Edits to an antibody Fv against a bacterial DUF4286 domain-containing protein

Target: MPTFKLVVLSNAVEGQDDVFNDWYDNTHLQDVLACPGFVSAQRFKLEEGATPGSHRYLAIYDVDAPDMESAMKTLAERAGTSSMGLSDTMAPDVMALGYRPTTPLVLPAAQS

Starting Fv, with heavy chain (HC) and light chain (LC) each numbered sequentially: VH: QVQLVQSGAEVKKPGASVKVSCKASGYTSTLYLLHWVRQAPGQGLEWIGKILAILRAGHFNQKFEDRATLTVDRSTSTVYMELSSLRSEDTAVYYCAKVRRTVMAYWGQGTTVTVSS VL: DIQMTQSPSSLSASVGDRVTITCRTSGNIDDDLAWYQQKPGKAPKLLIYNADNLADAVPSRFSGSGSGTDYTLTISSLQPEDFATYYCQHNYQGIITFGGGTKVEIK

Predicted structure:
């Protein structure tokens, strides 16, 4: 099955970063990983000095599913249930984008 | 606070389609998860489906799955519900509702759809 | 499929009465049950979530109880503004089902 990346760019509601990150790190990541096809996740924070208006937080999910639509359907089914509660602290400018690989994993060429 | 404002009443003939809008407003107005629920005259509440707006991914009551379409315009914070192949029994008030935590905490004012020949 | 039976379908009561409305399911729903109040011409209003949690700004005379397959909404002392129709709702595995409703009328 193909591996996809789900890339989520987010901000917290103003003044709510600690609550937002606590929820995301300690609850939300595992709720998403419980969905079929979601095999791993990592969160990142934007480095200081970035362009104004940039999203502060990034989550990258590795998805192993027949297609991205199948994986997103499971998220839609569980969102807002006891299996995946929503937070009021995620800012409205959140973006979620699915990416399909266009190359194999490329490593540095062997030197001889 | 979140306010949900729905489009105005519609009168349709059998076989037509209807598209109802639900616009979120207020200073924290993002539509993450939004449900559509209808109520026929003198009847109870009936769930149509939901949309996870960030992913544009829907989940539907099986009864409506082949006739209902949910879409979102995130730039205007507006969700649309389209119901096709209308019948007289689709006459109802249609509500949108925004989820807080696990429940429908914020409701639109309702949109009356009348299907008659 | 989880079926839901709400009872009674209607009742008459006086101001000050204790009112009890029940909702029964055909299978365990893990307390993922909500109660709504609806007045004529108005959208439903959330009263109770997760079976027994009072929603914001809802008067303390409203309470929810129950677990597993049996759930109850209680109004401890009925007020004039409480004459309305009440609905239970479960969310089982992402599927939403409403009870048939209970109309509470003035006696």
């Amino acid at each position: 099955m193909p591996t996809f990346k789900l890339v989520v760019l987010s901000n917290a509601v103003e003044g709510q970063d600690d609550v937002f990150n606590d929820w995301y790190d300690n609850t939300h990541l595992q709720d998403v990983l419980a969905c079929p096809g979601f095999v791993s996740a990592q969160r990142f924070k934007l480095e200081e000095g970035a362009t104004p208006g940039s999203h502060r937080y990034l989550a990258i999910y590795d998805v192993d599913a027949p297609d991205m639509e199948s994986a997103m359907k499971t998220l839609a089914e569980r969102a807002g249930t006891s299996s995946m509660g929503l937070s009021d602290t995620m800012a409205p400018d959140v973006m979620a984008l699915g990416y399909r690989p266009t190359t194999p994993l490329v490593l540095p060429a062997a030197q001889s | 606070q979140v306010q949900l404002v729905q489009s105005g009443a519609e009168v349709k003939k059998p076989g037509a389609s209807v598209k109802v809008s639900c616009k979120a407003s207020g200073y924290t107005s993002t539509l993450y998860l939004l449900h559509w629920v209808r109520q026929a005259p003198g009847q109870g509440l009936e769930w149509i489906g939901k949309i996870l707006a960030i992913l544009r991914a829907g989940h539907f009551n099986q009864k409506f799955e082949d006739r209902a379409t949910l879409t979102v315009d995130r730039s205007t914070s507006t969700v649309y519900m389209e119901l096709s192949s209308l019948r007289s029994e689709d006459t109802a008030v249609y509500y949108c509702a925004k989820v807080r935590r696990t429940v429908m905490a914020y409701w639109g004012q309702g949109t009356t759809v009348t299907v008659s020949s | 499929d989880i079926q839901m039976t709400q009872s009674p379908s209607s009742l008459s009561a006086s101001v000050g009465d204790r009112v009890t409305i029940t909702c029964r399911t055909s299978g365990n729903i893990d307390d993922d049950l909500a109660w709504y109040q609806q007045k004529p011409g108005k959208a439903p209003k959330l009263l109770i979530y997760n079976a027994d949690n009072l929603a914001d700004a809802v008067p303390s005379r409203f309470s929810g109880s129950g677990s597993g397959t049996d759930y109850t909404l209680t109004i401890s002392s009925l007020q004039p503004e409480d004459f309305a129709t009440y609905y239970c709702q479960h969310n089982y595995q992402g599927i939403i089902t409403f009870g048939g409703g209970t109309k509470v009328e003035i006696k």

All structures and binding effects here were predicted by computation, and none was measured.

1. The starting design was the first template, and the first candidate combined HC Leu33→Pro, HC Arg101→His and LC Asn91→Ala. Leu33 had rested against target Ala79 and Leu86, Arg101 had grazed target Gly80, Gly85 and Leu86, and Asn91 had hydrogen-bonded to the target Gly80 backbone. Predicted binding was reduced, and the template stayed. Pro33 touched target Ala79 and Gly80 but not Leu86, while His101 and Ala91 made no lasting contact. The weaker hold on this target loop probably outweighed gains elsewhere.

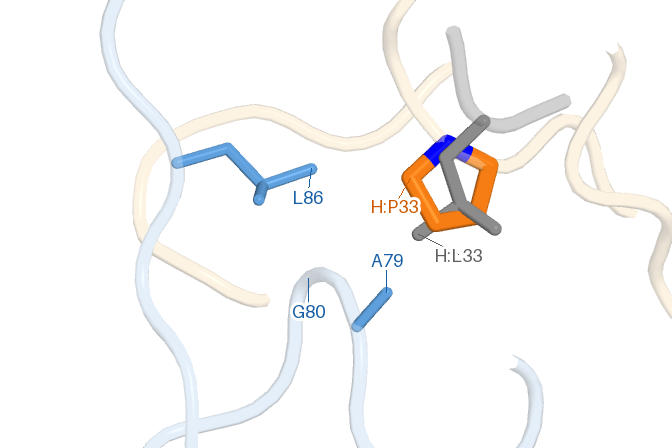
HC Leu33→Pro beside target Ala79, Gly80 and Leu86, with the old side chain gray, the new one orange and target residues blue. The close-ups each come from a single predicted structure, whose polar contacts are dashed; some don't hold up in repeat predictions, and the text doesn't count them.

2. HC Tyr32→Asn and HC Arg100→Lys replaced a ring lying against target Met90 and an arginine salt-bridged to target Asp88. The pair left predicted binding essentially unchanged and was not kept. Asn32 only brushed target Val94, and Lys100 hardly reached Asp88, suggesting that neither original contact was essential.

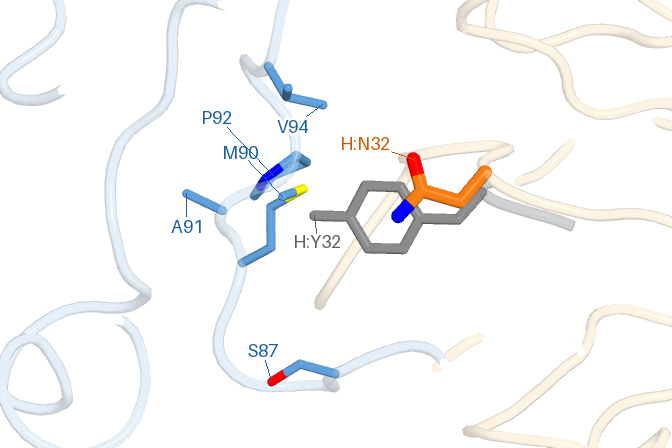
HC Tyr32→Asn near target Met90, Ala91, Pro92 and Val94.

3. HC Thr30→Gly and HC Leu33→Val shortened two CDR-H1 residues, the first touching target Pro92 and the second target Ala79 and Leu86. Predicted binding was greatly improved, and this candidate became the template. Gly30 formed a backbone-to-backbone hydrogen bond with target Met90, and Val33 retained both nonpolar partners. HC Ser29 now engaged target Ser87 and Asp88, and HC Leu31 reached target Trp23, although LC Asn91 lost its hydrogen bond. Smaller side chains may have let the loop settle closer, but neither edit was tested alone.

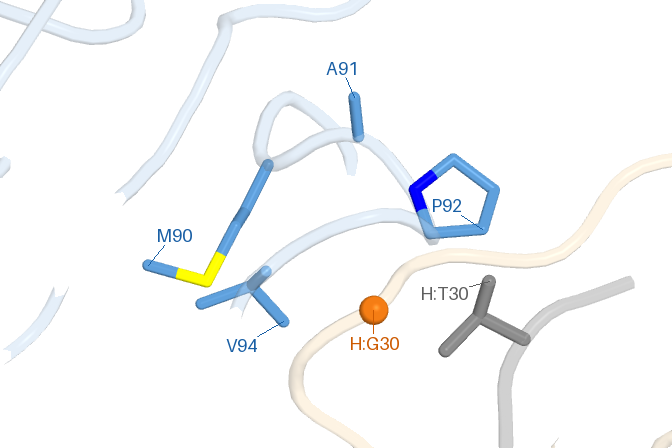
HC Thr30→Gly near target Met90, Ala91, Pro92 and Val94.

4. Next came HC Val33→Thr, HC Ile54→Phe and HC Arg100→Tyr. Val33 had contacted target Ala79 and Leu86, Ile54 had lain against target Val94 and Ala96, and Arg100 had paired with target Asp88. Predicted binding was sharply reduced, so the edits were dropped. No reliable complex emerged from which to read contacts. A hydroxyl at the nonpolar site of 33, or a bulky ring at 54, could have been responsible.

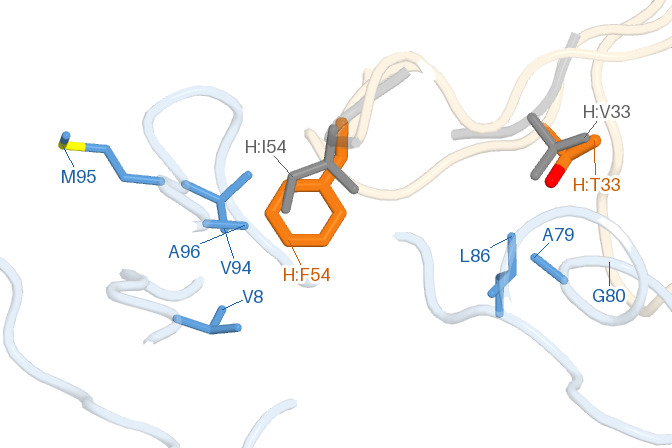
HC Ile54→Phe and Val33→Thr with target Ala79, Leu86, Val94 and Ala96.

5. This candidate carried HC Val33→Phe, HC Gly58→Val and HC Arg101→His. Val33 had sat on target Ala79 and Leu86, Gly58 had skimmed target Ala76, and Arg101 had shared a backbone hydrogen bond with target Leu86. The result was greatly reduced predicted binding, and the template stood. Phe33 kept its partners and added target Gly80, but Val58 had no stable contact and His101 lost the hydrogen bond. HC Leu31 also left target Trp23 and Leu86, and HC Leu52 left target Leu75. The larger ring may have displaced its neighbours, though the other edits could share the blame.

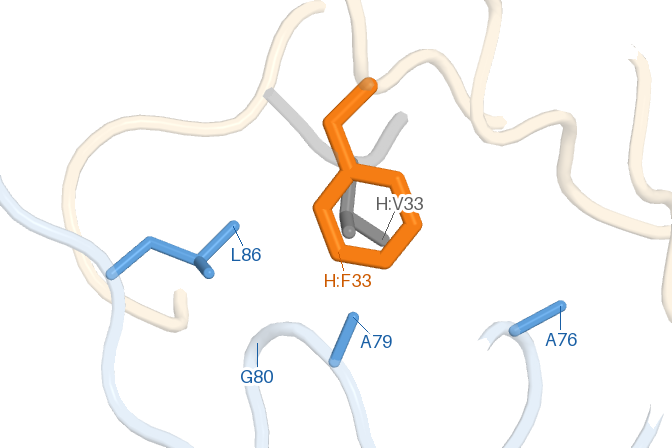
HC Val33→Phe among target Ala76, Ala79, Gly80 and Leu86.

6. HC Ser29→Val, HC Val33→Glu and HC Ile54→Phe were made together. Ser29 had hydrogen-bonded to the backbone of target Ser87 and Met90 and touched Asp88. Val33 had covered target Ala79 and Leu86, and Ile54 target Val94 and Ala96. Predicted binding was again much reduced, and the candidate was discarded. Its placement was too uncertain to assign contacts. Burying a charge at 33, removing the hydroxyl at 29 and crowding at 54 were all plausible causes.

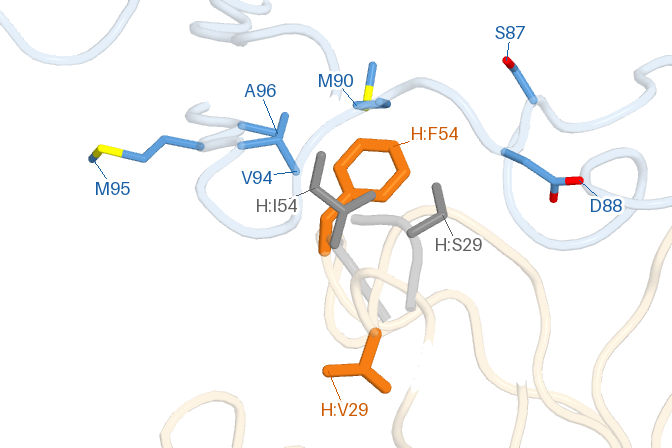
HC Ile54→Phe and Ser29→Val with target Ser87, Asp88, Met90, Val94 and Ala96.

7. The edits were HC Lys50→Tyr, HC Leu52→Tyr and HC Thr102→Leu. Lys50 had hydrogen-bonded to the backbone of target Ala76, Glu77 and Ala79, Leu52 had nestled against target Leu75, Ala76 and Ala79, and Thr102 had touched target Thr81 and Ser82. With predicted binding heavily reduced, none was retained. No dependable binding arrangement was found. Lysine's ammonium group suits the exposed carbonyls at the end of a helix, so its loss was a likely, though unisolated, cause.

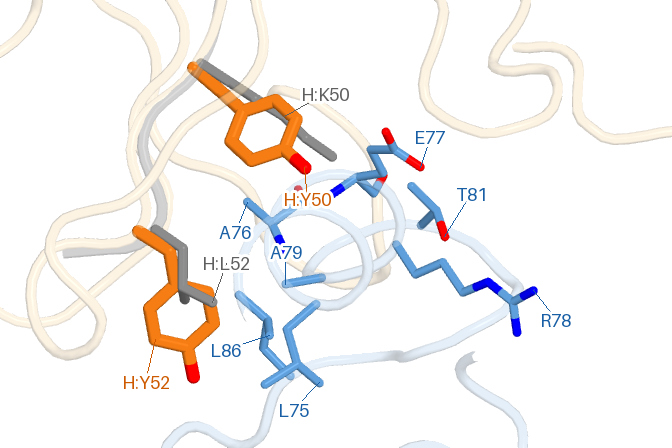
HC Lys50→Tyr and Leu52→Tyr beside target Leu75, Ala76, Glu77 and Ala79.

8. HC Thr28→Ile, HC Gly30→Asn and HC Leu31→Thr altered CDR-H1. Thr28 had grazed target Pro92, Gly30 had bonded to the target Met90 backbone, and Leu31 had contacted target Trp23, Leu86 and Met90. Predicted binding was about unchanged, and the template remained. Ile28 and Thr31 made no persistent contact, and HC Ser29 lost target Ser87 and Asp88. However, Asn30 hydrogen-bonded to the target Pro92 backbone and HC Tyr32 settled against target Met90. The loop apparently traded one set of contacts for a comparable one.

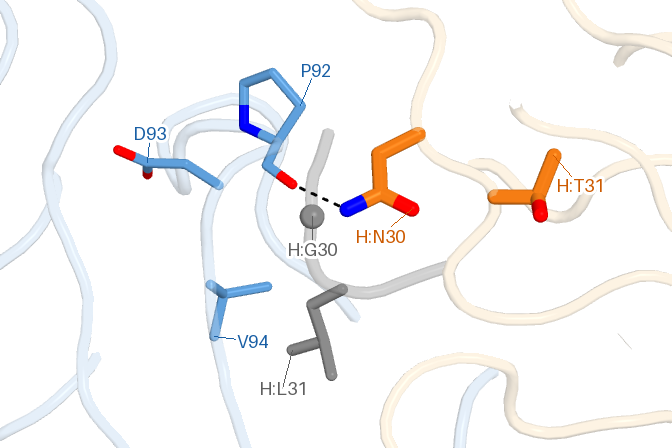
HC Gly30→Asn and Leu31→Thr near target Pro92, Asp93 and Val94.

9. HC Leu52→Thr and HC Thr102→Ile changed residues that had touched, respectively, target Leu75, Ala76 and Ala79, and target Thr81 and Ser82. Roughly unchanged predicted binding left the template in place. Thr52 contacted only Ala76 but hydrogen-bonded to its backbone, perhaps offsetting the lost nonpolar surface. Ile102 kept both partners, suggesting that no hydroxyl was needed there.

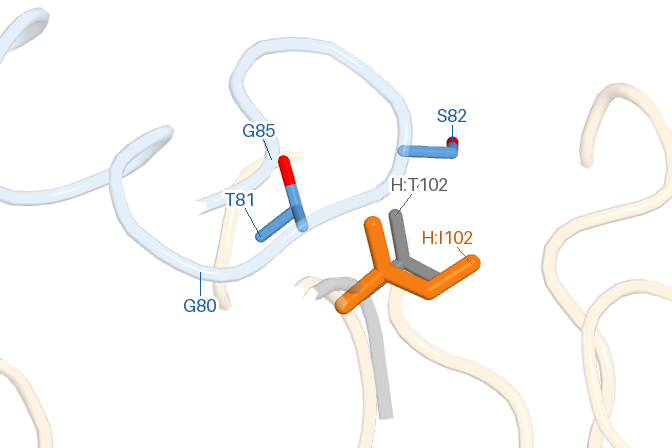
HC Thr102→Ile beside target Gly80, Thr81, Ser82 and Gly85.

10. HC Tyr27→Glu was paired with HC Arg100→Tyr. Tyr27 had made no regular contact with the target, whereas Arg100 had formed a salt bridge with target Asp88. Predicted binding came out practically unchanged, and neither edit was adopted. Glu27 stayed clear of the target, and Tyr100 leaned on Asp88. Packing could apparently replace the salt bridge, making Tyr100 an unlikely sole cause of the loss in candidate 4.

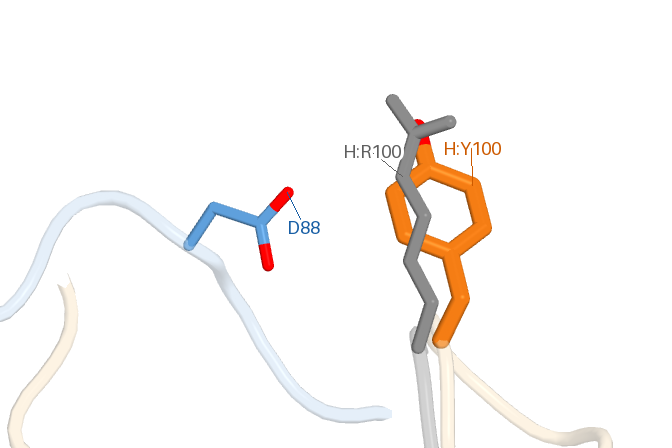
HC Arg100→Tyr beside target Asp88.

11. This candidate joined HC Tyr27→Phe, HC Ala57→Val and LC Asn91→Asp. Tyr27 had lacked a stable partner, Ala57 had only just reached target Met72 and Ala76, and Asn91 had touched target Thr81. Predicted binding was improved, and all three edits entered the template. Val57 now packed against Met72 and Ala76, while Phe27 remained out of contact and Asp91 stayed on Thr81. Fuller nonpolar contact with the target helix was the most evident explanation, although Val57 was never tested alone.

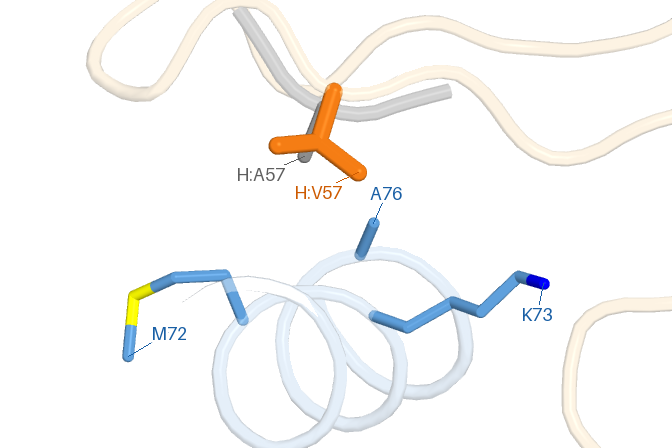
HC Ala57→Val beside target Met72, Lys73 and Ala76.

12. HC Arg100→Asp and HC Arg101→Asp reversed two CDR-H3 charges. Both arginines had been salt-bridged to target Asp88, and Arg101 had also shared a backbone hydrogen bond with target Leu86. The reversal reduced predicted binding and was not carried forward. The backbone bond survived, but the salt bridges vanished and Asp100 sat close to Asp88, probably repelling it. HC Lys50 also lost its bonds to target Ala76 and Ala79.

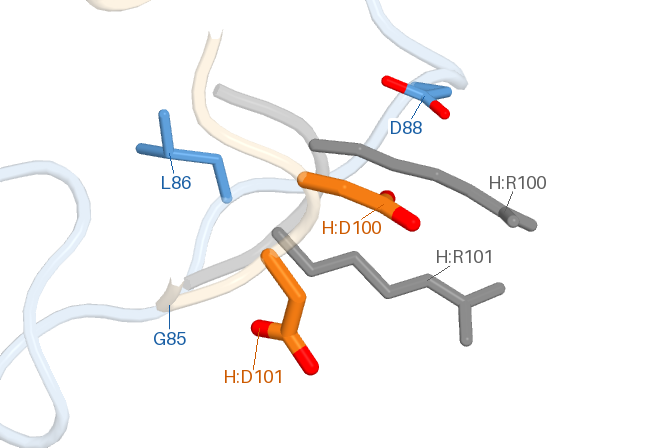
HC Arg101→Asp and Arg100→Asp near target Gly85, Leu86 and Asp88.

13. HC Ser29→Tyr, HC Arg100→Thr and LC Asp91→Gly followed. Ser29 and Arg100 had both contacted target Asp88, the latter through a salt bridge, and Asp91 had rested on target Thr81. Predicted binding was reduced, so the template was retained. Tyr29 still touched Asp88, but Thr100 and Gly91 held no partner, probably because they were too short.

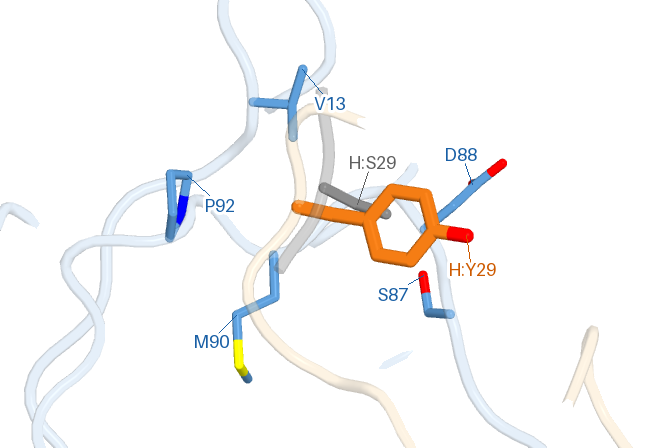
HC Ser29→Tyr near target Ser87, Asp88, Met90 and Pro92.

14. LC Asp32→Ser and LC Asp91→Glu replaced a residue hydrogen-bonded to target Ser82 and another touching target Thr81. Predicted binding proved nearly unchanged, and the edits were set aside. Both contacts persisted, suggesting that position 32 needed a hydrogen-bonding group rather than a charge and that 91 had room for a longer side chain.

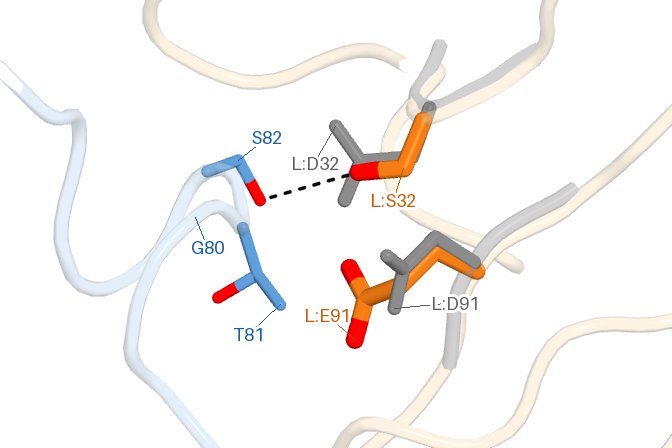
LC Asp91→Glu and Asp32→Ser beside target Gly80, Thr81 and Ser82.

15. HC Leu52→Phe accompanied HC Thr102→Ile. Leu52 had lain on target Leu75, Ala76 and Ala79, and Thr102 on target Thr81 and Ser82. These edits left predicted binding virtually unchanged and were not taken up. Each new residue kept the same partners, so the extra nonpolar bulk seemed to fit without adding anything useful.

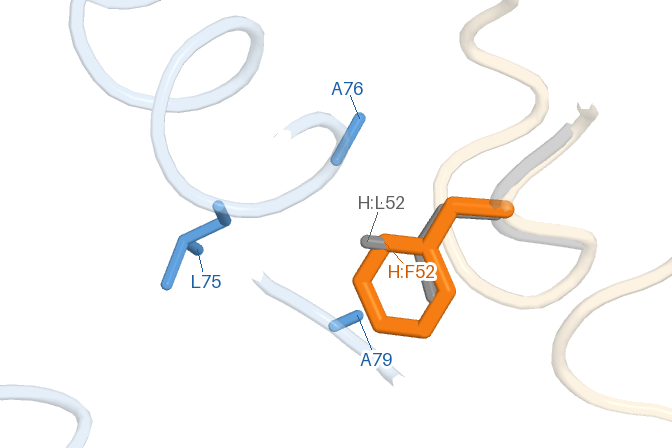
HC Leu52→Phe against target Leu75, Ala76 and Ala79.

Candidate 11 was the best overall, carrying HC Tyr27→Phe, Thr30→Gly, Leu33→Val and Ala57→Val with LC Asn91→Asp. Its interface was modelled with confidence, and its predicted binding was greatly improved over the start.

Final sequence: VH: QVQLVQSGAEVKKPGASVKVSCKASGFTSGLYVLHWVRQAPGQGLEWIGKILAILRVGHFNQKFEDRATLTVDRSTSTVYMELSSLRSEDTAVYYCAKVRRTVMAYWGQGTTVTVSS VL: DIQMTQSPSSLSASVGDRVTITCRTSGNIDDDLAWYQQKPGKAPKLLIYNADNLADAVPSRFSGSGSGTDYTLTISSLQPEDFATYYCQHDYQGIITFGGGTKVEIK

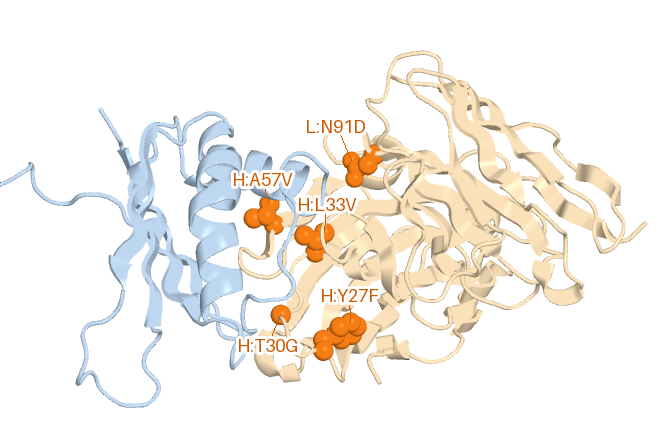
The final complex, with the target pale blue, the binder pale orange and side chains that differ from the start as orange spheres.

The predictions favored nonpolar cover of the target helix and adjoining loops: HC Val33 on target Ala79 and Leu86, HC Leu55 and Val57 around target Met72, and HC Ile54 on target Val94 and Ala96. Hydrogen bonds to the target backbone completed the interface, from HC Lys50 at the helix end, HC Arg101 at Leu86, and HC Gly30, Tyr32 and framework Arg74 along Met90 to Val94. Target Asp88 was suited by arginines at HC 100 and 101, although Lys or Tyr was tolerated at 100. Target Thr81 and Ser82 were served by a side chain long enough to reach at LC 91 and a hydrogen-bonding one at LC 32. HC 52 accepted Leu, Thr or Phe, and HC 102 Thr or Ile.

The predictions disfavored acidic residues facing target Asp88, proline or polar, charged or aromatic residues at HC 33, Phe at HC 54, His at HC 101, loss of HC Lys50, and Ala or Gly at LC 91. Each appeared only alongside other edits, so these cautions remain inferences.